# Fitting a minibinder to a YCII-related protein

A phenylalanine on a short helical turn was the landmark of this site, with an aspartate and a proline-rich loop nearby and a helix bearing arginine and methionine alongside. The target was a YCII-related domain-containing protein from Hyphomicrobiales, and the binder was a helical miniprotein of 87 residues. All structures and outcomes here were predicted by computation, and none came from an assay.

Target sequence: MAGNDGPRETTAPTIFHCRLIPPRPDFAFTLTEEERELMGRHADYLRGKLAEGTMILAGPVADPAGPWGLLILRVGSEAEARAVTDGDPVSNSGRGFRYEILPLISAIL

Starting binder: SLAGVKLSEEARKKLVKIFLEIRDYLEADNLEKAREVLEKYIESEEMKELLKGLYDYYIFNLVAFNGGEDPDKVYEEAKKKFAEVFN

Computed backbone of the complex, before any changes:
């Protein structure tokens, strides 16, 4: 066999629930100017991921315990999801943002 | 600035509940009811300012993620409704 048909990467794209946890529960009520500027860079980053088709949806969740950011990613693995969230300006800010990432068991789109 | 203001969990729950009711009336274009909710439940200027902060965050997210082809239009529409309700 002259071909190099190793195992094909054939799994369907996987959907990941990504929870962006801000540095404090009242973050959304009390942004500083510096935090507003950071959130602008964050939004630009996510808009790029939306345009690429990497991100399906983003939005703040009105959680009574403190609003947080939802991202729904369509990527091929948890490692790819982590790479996307690690690339977010908020993750590189040193300000205490965290991402929690979990795969969806199934999705209806 | 409001940065550094620490809100109890009870205060955050109250503000989110009020925000969601006002937001629902805004989305239904019922600005009169939205204003009535604000006037009924806001007990202090500090509480009103915190709710404005959450609305600022909401408008920011509308423009950033739902502005689509015309983010200026999304911003102006949201700001108009905000001004009508919050003066």
């Amino acid at each position: 066999m002259a071909g190099n048909d190793g195992p094909r990467e054939t799994t369907a794209p996987t959907i990941f629930h990504c929870r962006l946890i801000p540095p404090r529960p009242d973050f959304a009520f009390t942004l500083t100017e510096e935090e507003r500027e950071l959130m602008g860079r964050h939004a630009d980053y996510l808009r790029g991921k939306l345009a690429e088709g990497t991100m399906i949806l983003a939005g703040p969740v009105a959680d009574p315990a403190g609003p947080w950011g939802l991202l729904i990613l369509r990527v091929g693995s948890e490692a790819e999801a982590r790479a996307v969230t690690d690339g977010d300006p908020v993750s590189n800010s040193g300000r205490g943002f965290r991402y929690e990432i979990l795969p969806l068991i199934s999705a209806i789109l | 600035s409001l940065a550094g203001v620490k809100l109890s969990e009870e205060a955050r729950k109250k503000l989110v509940k009020i925000f969601l009711e006002i937001r629902d009336y805004l989305e239904a274009d019922n600005l009169e009811k939205a204003r009535e909710v604000l006037e009924k439940y806001i007990e202090s200027e500090e509480m009103k300012e915190l709710l404005k902060g959450l609305y600022d965050y909401y408008i920011f997210n509308l423009v950033a993620f739902n502005g689509g082809e015309d983010p200026d239009k999304v911003y102006e529409e949201a700001k108009k409704k905000f001004a009508e309700v919050f003066n």

In the starting model, binder residues L7, R12, L15, L50 and L54 surrounded that phenylalanine, the target's F29. The binder's first helix also reached the target's A62 and P64, while its third helix lay across the target's R36, M39, A43 and P60. Each trial edited the best binder so far, called the current lead, and was compared with it.

## Trial 1: L2->H

The edit L2->H, in the binder's N-terminal loop, was predicted to be harmless. Leucine had only grazed the target's T30, and histidine found no lasting partner. Binder residues V5, K6 and L54 picked up contacts with the target's P25, D26 and A28, respectively, to no net benefit. The current lead stayed.

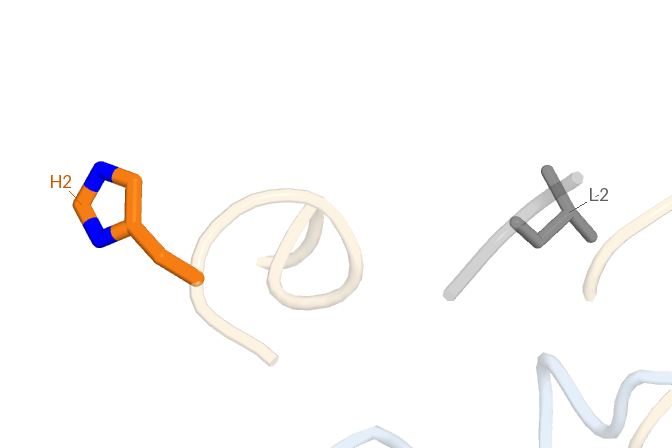
L2->H with the old binder laid onto the new pose, the old side chain gray and the new one orange; target residues, blue in these close-ups, are too distant to appear here. Dashes in these pictures mark polar contacts in a single prediction; the text goes by what most predictions agree on, which may be fewer bonds.

## Trial 2: R12->E and F65->I

Combining R12->E in the first helix with F65->I in the third left the design behind in the prediction. Arginine had rested against the target's P25, D26 and F29, and phenylalanine against its A58. The variant could not be placed with confidence. An acid beside the target's D26 may have been repelled, but the two edits could not be separated, and both were dropped.

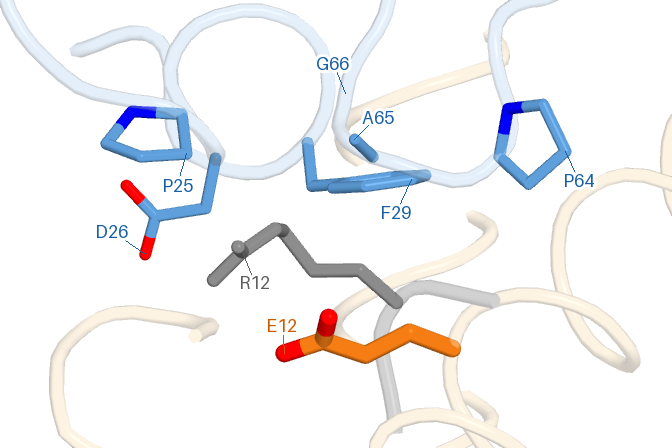
R12->E with target residues P25, D26, F29, P64, A65 and G66.

## Trial 3: L54->I

Predicted binding was essentially unchanged by L54->I in the third helix. Isoleucine kept leucine's contact with the target's F29, added one with its A28, and formed a hydrogen bond to that alanine, backbone to backbone. Either hydrophobic shape apparently served, and leucine remained.

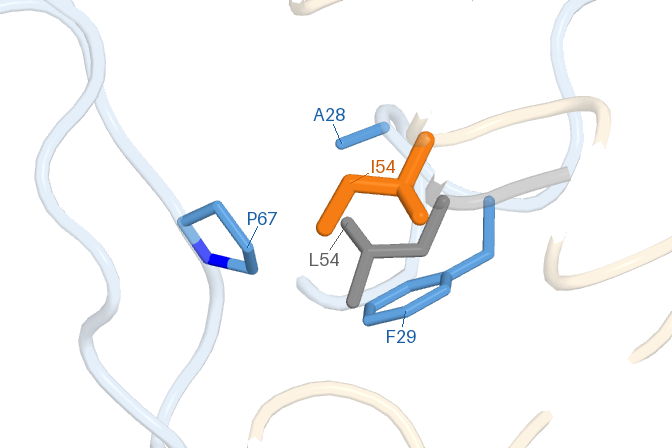
L54->I with target residues A28, F29 and P67.

## Trial 4: G53->W and N61->W

With G53->W and N61->W, both in the third helix, the design was inferior by the score. Glycine had just brushed the target's A28 and F29, and asparagine had leaned on its P60. No reliable binding arrangement emerged for the variant. One or both tryptophans were perhaps too bulky for this face, and neither was kept.

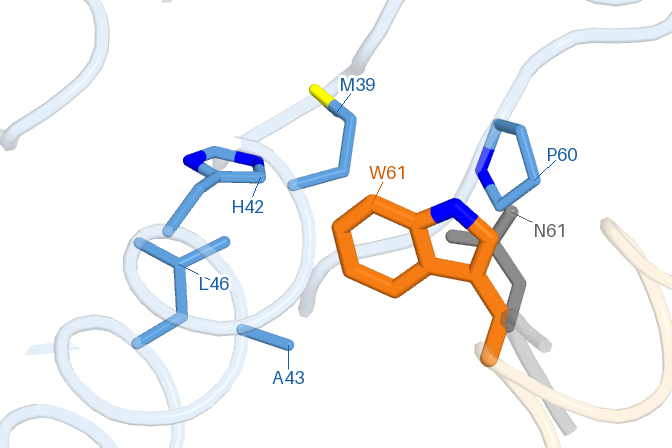
N61->W with target residues M39, H42, A43, L46 and P60.

## Trial 5: N61->D

The single edit N61->D came out level in the prediction. Aspartate lay against the target's P60 as asparagine had. The two are nearly the same shape, which suggested that fit mattered more than charge here. The current lead kept asparagine.

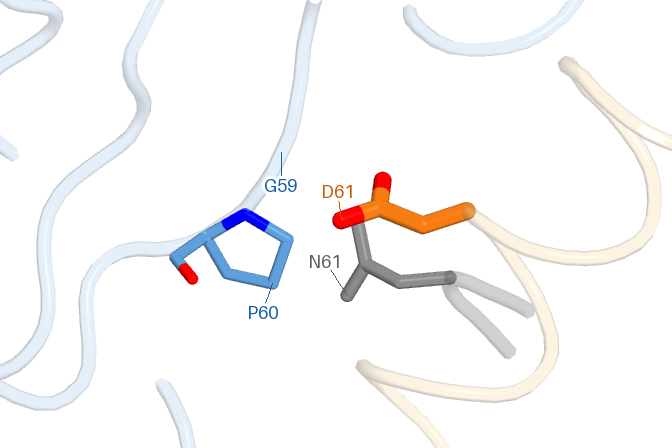
N61->D with target residues G59 and P60.

## Trial 6: L2->V

L2->V made no real difference to predicted binding and was not adopted. The shorter valine gave up leucine's faint touch on the target's T30. As with histidine, that contact seemed dispensable.

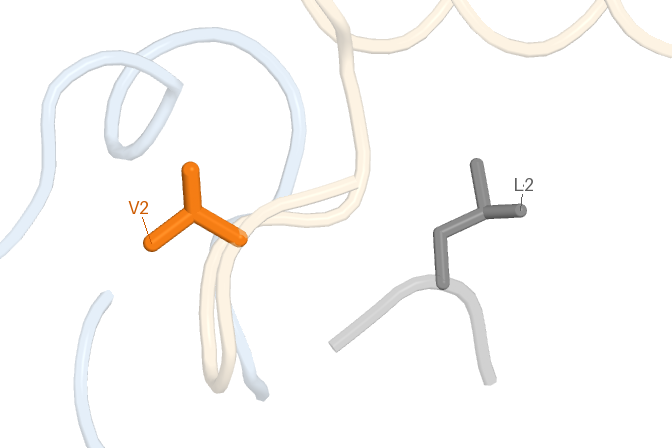
L2->V with the old binder laid onto the new pose and no target residue near enough to draw.

## Trial 7: E9->K

Predicted binding was stronger with E9->K in the first helix, and this design became the current lead. Glutamate and lysine both only skimmed the target's P64, so local contacts did not explain the gain. Farther away, the binder's V63 gained a backbone hydrogen bond to the target's R47. A positive charge may also have better suited a region containing the target's D26 and D63.

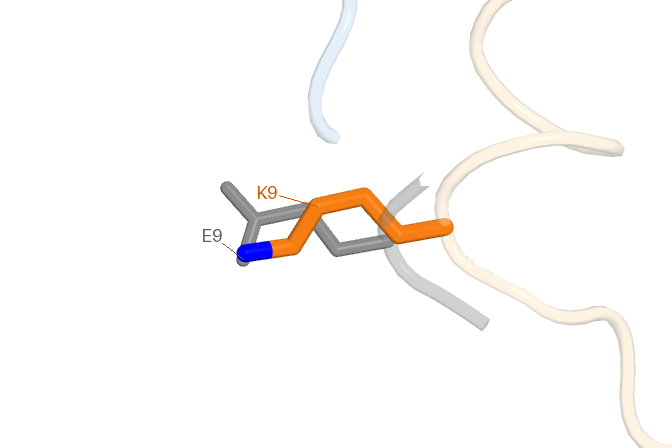
E9->K, with no target residue near enough to draw.

## Trial 8: F60->K

F60->K, in the third helix, was predicted to be very harmful and was discarded. Phenylalanine had lain against the target's M39, whereas the lysine variant had no dependable placement. Lysine probably fitted poorly because it brought a charge to a greasy methionine, close to the target's positive R36.

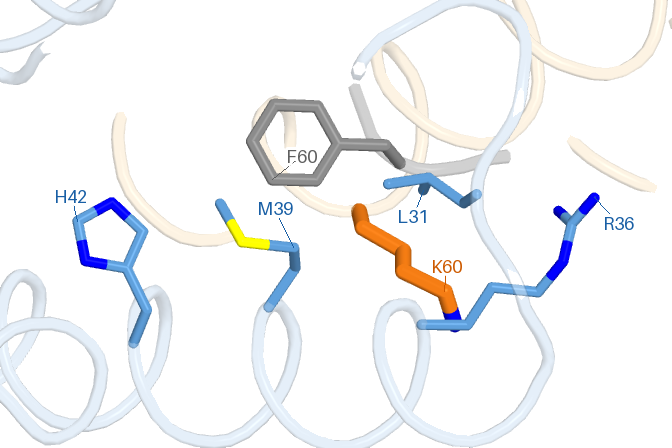
F60->K with target residues L31, R36, M39 and H42.

## Trial 9: V5->M and K6->Y

The N-terminal pair V5->M and K6->Y came out behind in the prediction and was set aside. Both positions still brushed the target's D26, though position 5 no longer reached its T30. The binder's L7 lost its backbone hydrogen bond to the target's D26, and the binder's A3 left the target's T32. A new contact between binder Y57 and target P60 did not compensate. The loop seemed to have been unsettled, by either edit or both.

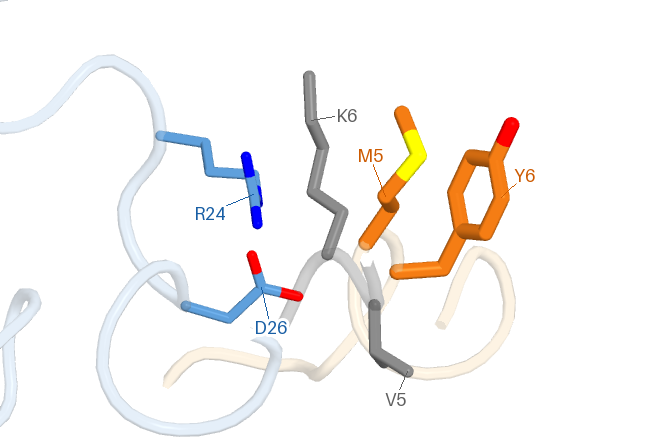
V5->M and K6->Y with target residues R24 and D26, the old binder laid onto the new pose.

## Trial 10: V16->I and P71->A

Together, V16->I in the first helix and P71->A in the fourth were superior by the score, and both entered the current lead. Isoleucine retained valine's contacts with the target's F29 and A62, but not its P67. Position 71 had no persistent target contact in either form.

The binder's R12 moved its hydrogen bond from the backbone of the target's A65 to that of P64, and the binder's K9 settled onto that proline. Binder Y57 gained target P60, while binder L20 left target A62. The larger isoleucine may have reseated the first helix, or alanine may have steadied the fourth; neither was tested alone.

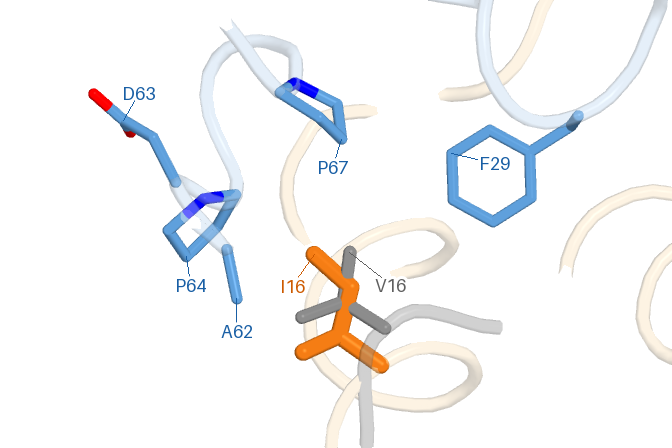
V16->I with target residues F29, A62, D63, P64 and P67.

## Trial 11: L7->Y and F60->N

Predicted binding was much weaker after L7->Y and F60->N, so the current lead stood. In the N-terminal loop, leucine had touched the target's D26 and F29 and made a backbone hydrogen bond to the aspartate; tyrosine held none of this. Phenylalanine had covered the target's R36, M39 and G40, while the small, polar asparagine hardly reached the arginine. Two separate patches gave way, and their shares of the loss were unknown.

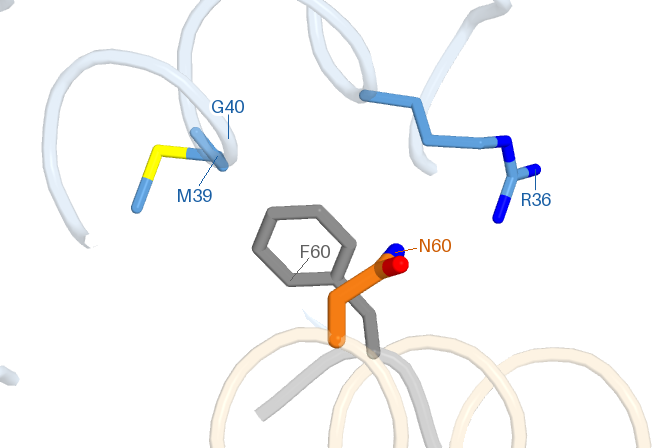
F60->N with target residues R36, M39 and G40.

## Trial 12: L2->P and D56->N

L2->P with D56->N was predicted to be harmful and was not carried forward. Proline lost the contact that leucine now made with the target's T30. In the third helix, neutral asparagine could not maintain aspartate's salt bridge to the target's R36, and binder F60 slipped off target G40. Earlier tolerance at position 2 made the salt bridge the likelier cause, although proline's rigid backbone could also have mattered.

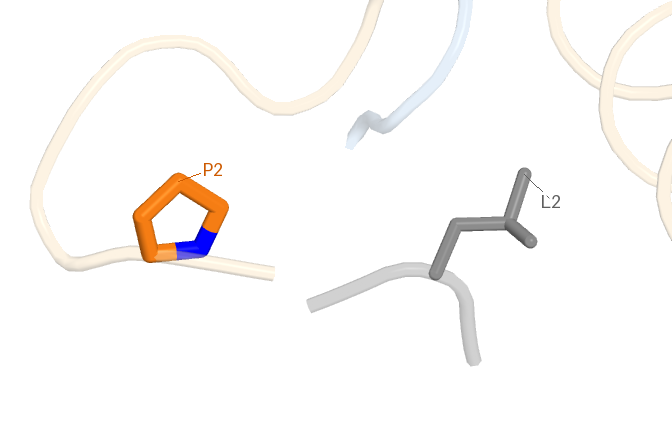
L2->P with the old binder laid onto the new pose and no target residue near enough to draw.

## Trial 13: R12->E

On its own, R12->E was inferior by the score and was rejected. Arginine had formed a salt bridge with the target's D26, hydrogen-bonded to the backbone of its P64, and pressed against its P25, F29 and P64. Glutamate kept only a glancing touch on P64. The binder's L7 also lost its hold on the target's D26 and F29, although binder I16 gained target P67. Arginine's reach and charge appeared to tie the two sides of this patch together.

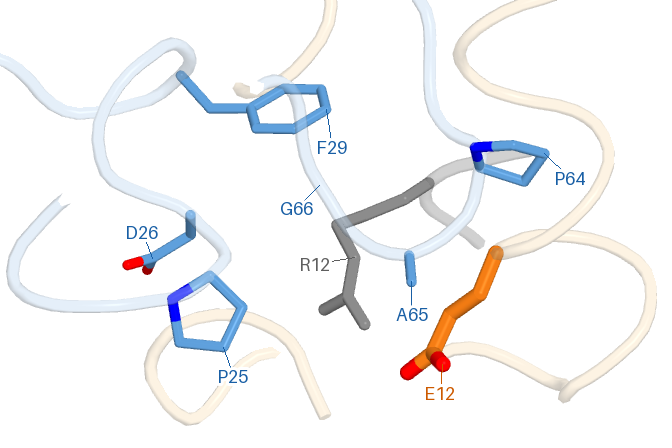
R12->E with target residues P25, D26, F29, P64, A65 and G66.

## Trial 14: Y57->L

The third-helix edit Y57->L gave weaker predicted binding, and tyrosine stayed. Its ring had spanned the target's F27, A28 and P60, whereas leucine met F29 instead. Binder F60 lost target R36, and the binder's S1 and L7 gained contacts with the target's L31 backbone and T30, respectively. Leucine was probably too short to bridge the surfaces that the aromatic ring had joined.

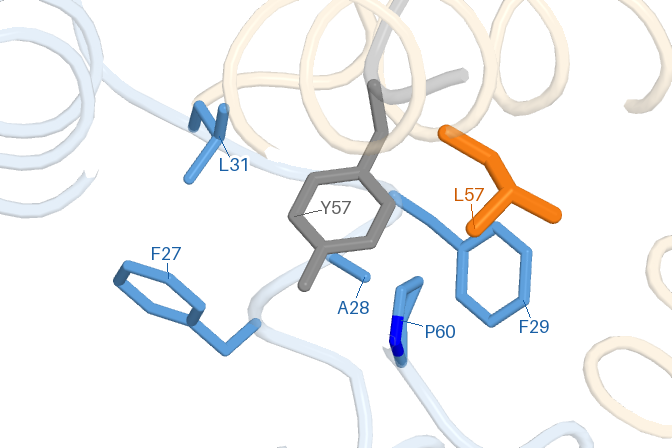
Y57->L with target residues F27, A28, F29, L31 and P60.

## Trial 15: K13->V and L50->I

K13->V in the first helix and L50->I in the third came out far behind in the prediction, and neither was retained. Valine still touched the target's P64, and isoleucine met its F29 more fully than leucine had. Binder K9 lost target P64, but binder D56 and F60 gained packing on target R36 and A43, respectively. These contacts did not explain so large a drop. Both new residues are beta-branched, which may have strained the helices.

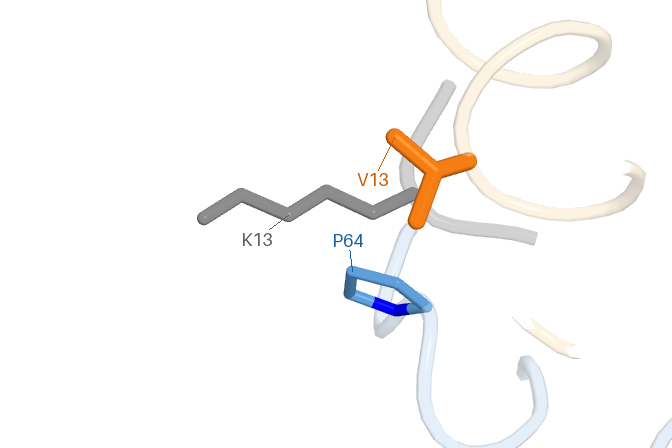
K13->V with target residue P64.

## Trial 16: R12->L

R12->L was predicted to be harmful, leaving the current lead in place. Leucine lay against the target's D26 and F29 but could supply neither the salt bridge nor the hydrogen bond to the target's P64. The binder's L7 again lost its hydrogen bond and its contact with target F29, and binder K9 left target P64, while binder I16 gained target P67. Since a neutral replacement also fell short, the cost of glutamate was probably more than repulsion.

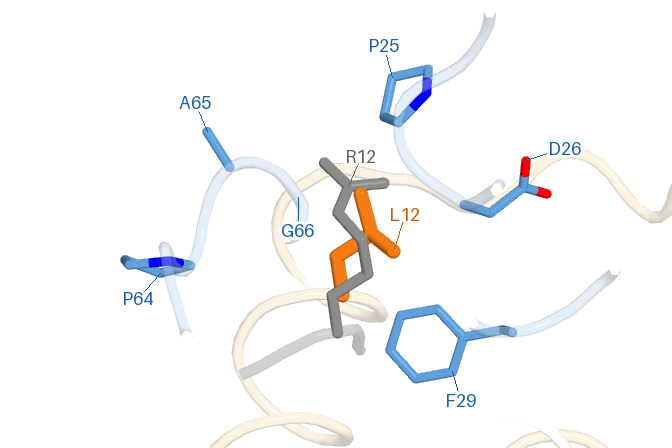
R12->L with target residues P25, D26, F29, P64, A65 and G66.

## Trial 17: K6->M

With K6->M in the N-terminal loop, predicted binding was weaker, and the edit was dropped. Methionine, like lysine, only skirted the target's D26. Yet the binder's L7 lost its backbone hydrogen bond to that aspartate, as it had when tyrosine occupied position 6, and binder F60 left target R36. Lysine's charge may have helped hold the loop near the acid.

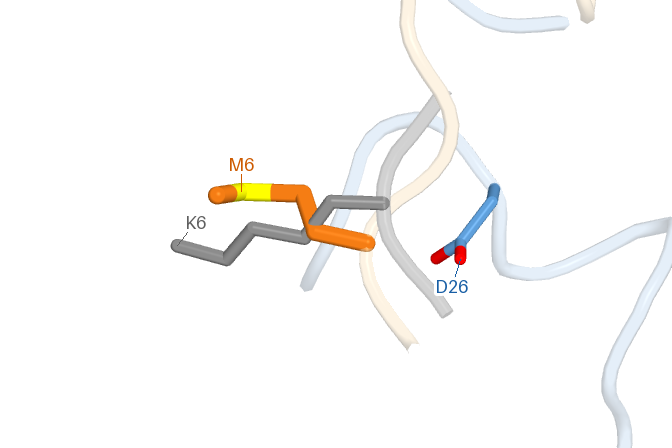
K6->M with target residue D26.

## Trial 18: K9->M and L15->E

The first-helix edits K9->M and L15->E were far inferior by the score and were discarded. Lysine had rested on the target's P64 and leucine on its F29; the variant's position on the target was uncertain. An acid within the hydrophobic cluster around the target's F29 was a plausible cause, but the loss of lysine could have contributed.

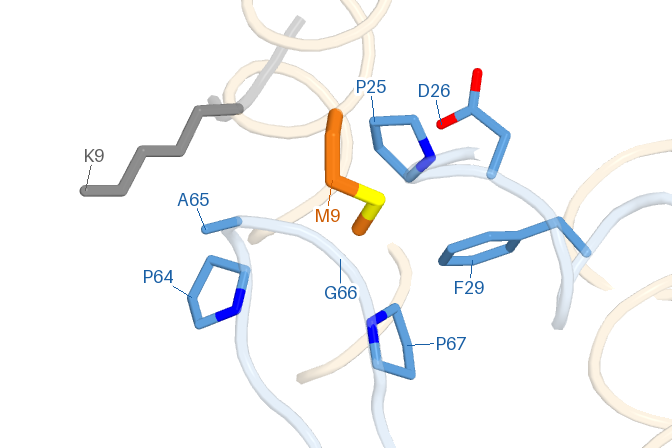
K9->M with target residues P25, D26, F29, P64, A65, G66 and P67, the variant laid onto the earlier design's pose.

## Trial 19: F60->I

F60->I came out ahead in the prediction and joined the current lead. Isoleucine kept the contact with the target's M39 while giving up phenylalanine's contacts with its R36 and G40, so broader coverage did not explain the gain. A compact hydrophobic group may simply have fitted the methionine better. That reading agreed with the poor results for lysine and, in a paired edit, asparagine.

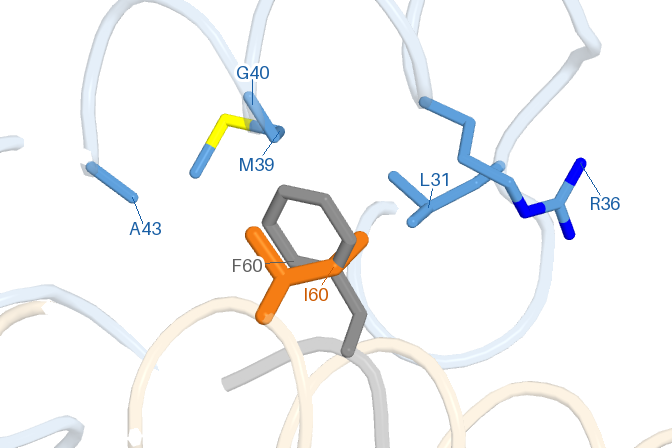
F60->I with target residues L31, R36, M39, G40 and A43.

## The resulting design

The best design overall carried E9->K, V16->I, F60->I and P71->A. It came out far ahead of the start in the prediction, and its interface was modelled with confidence.

Final binder: SLAGVKLSKEARKKLIKIFLEIRDYLEADNLEKAREVLEKYIESEEMKELLKGLYDYYIINLVAFNGGEDADKVYEEAKKKFAEVFN

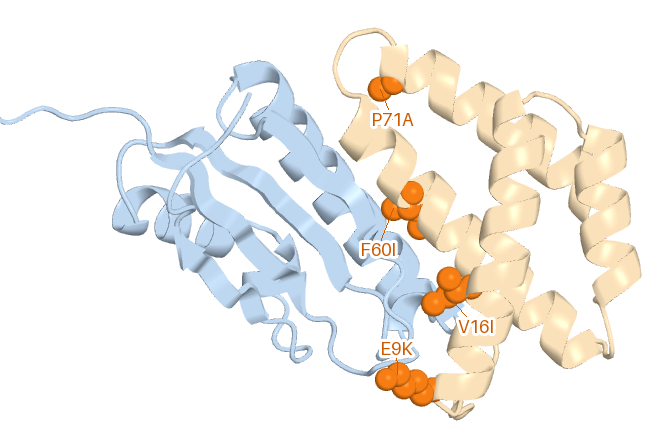
The whole final complex, with the target pale blue, the binder pale orange and the side chains that differ from the start as orange spheres.

## What this target wants from a binder

The predictions favored a hydrophobic collar around the target's F29, supplied by binder L7, L15, I16 and leucine or isoleucine at 54. Beside it, they favored arginine at binder position 12, linking the target's D26 to the backbone of its P64. Lysine was preferred to methionine at 6 and to glutamate at 9, and most setbacks near the N-terminus involved losing the backbone hydrogen bond from binder L7 to target D26.

Along the third helix, the predictions favored tyrosine at 57 to span the target's F27, A28 and P60, and a compact hydrophobic residue at 60 against its M39. An aspartate at 56 probably helped by pairing with the target's R36. Asparagine and aspartate served equally at 61, while binder A64 and F65 completed the interface at the target's A43, A58 and G59.

The predictions disfavored replacing binder R12 with an acid or leucine, shrinking Y57 to leucine, and placing lysine at 60. Paired edits gave less certain warnings against tyrosine at 7, an acid at 15, asparagine at 60, tryptophans at 53 and 61, and beta-branched residues at 13 and 50.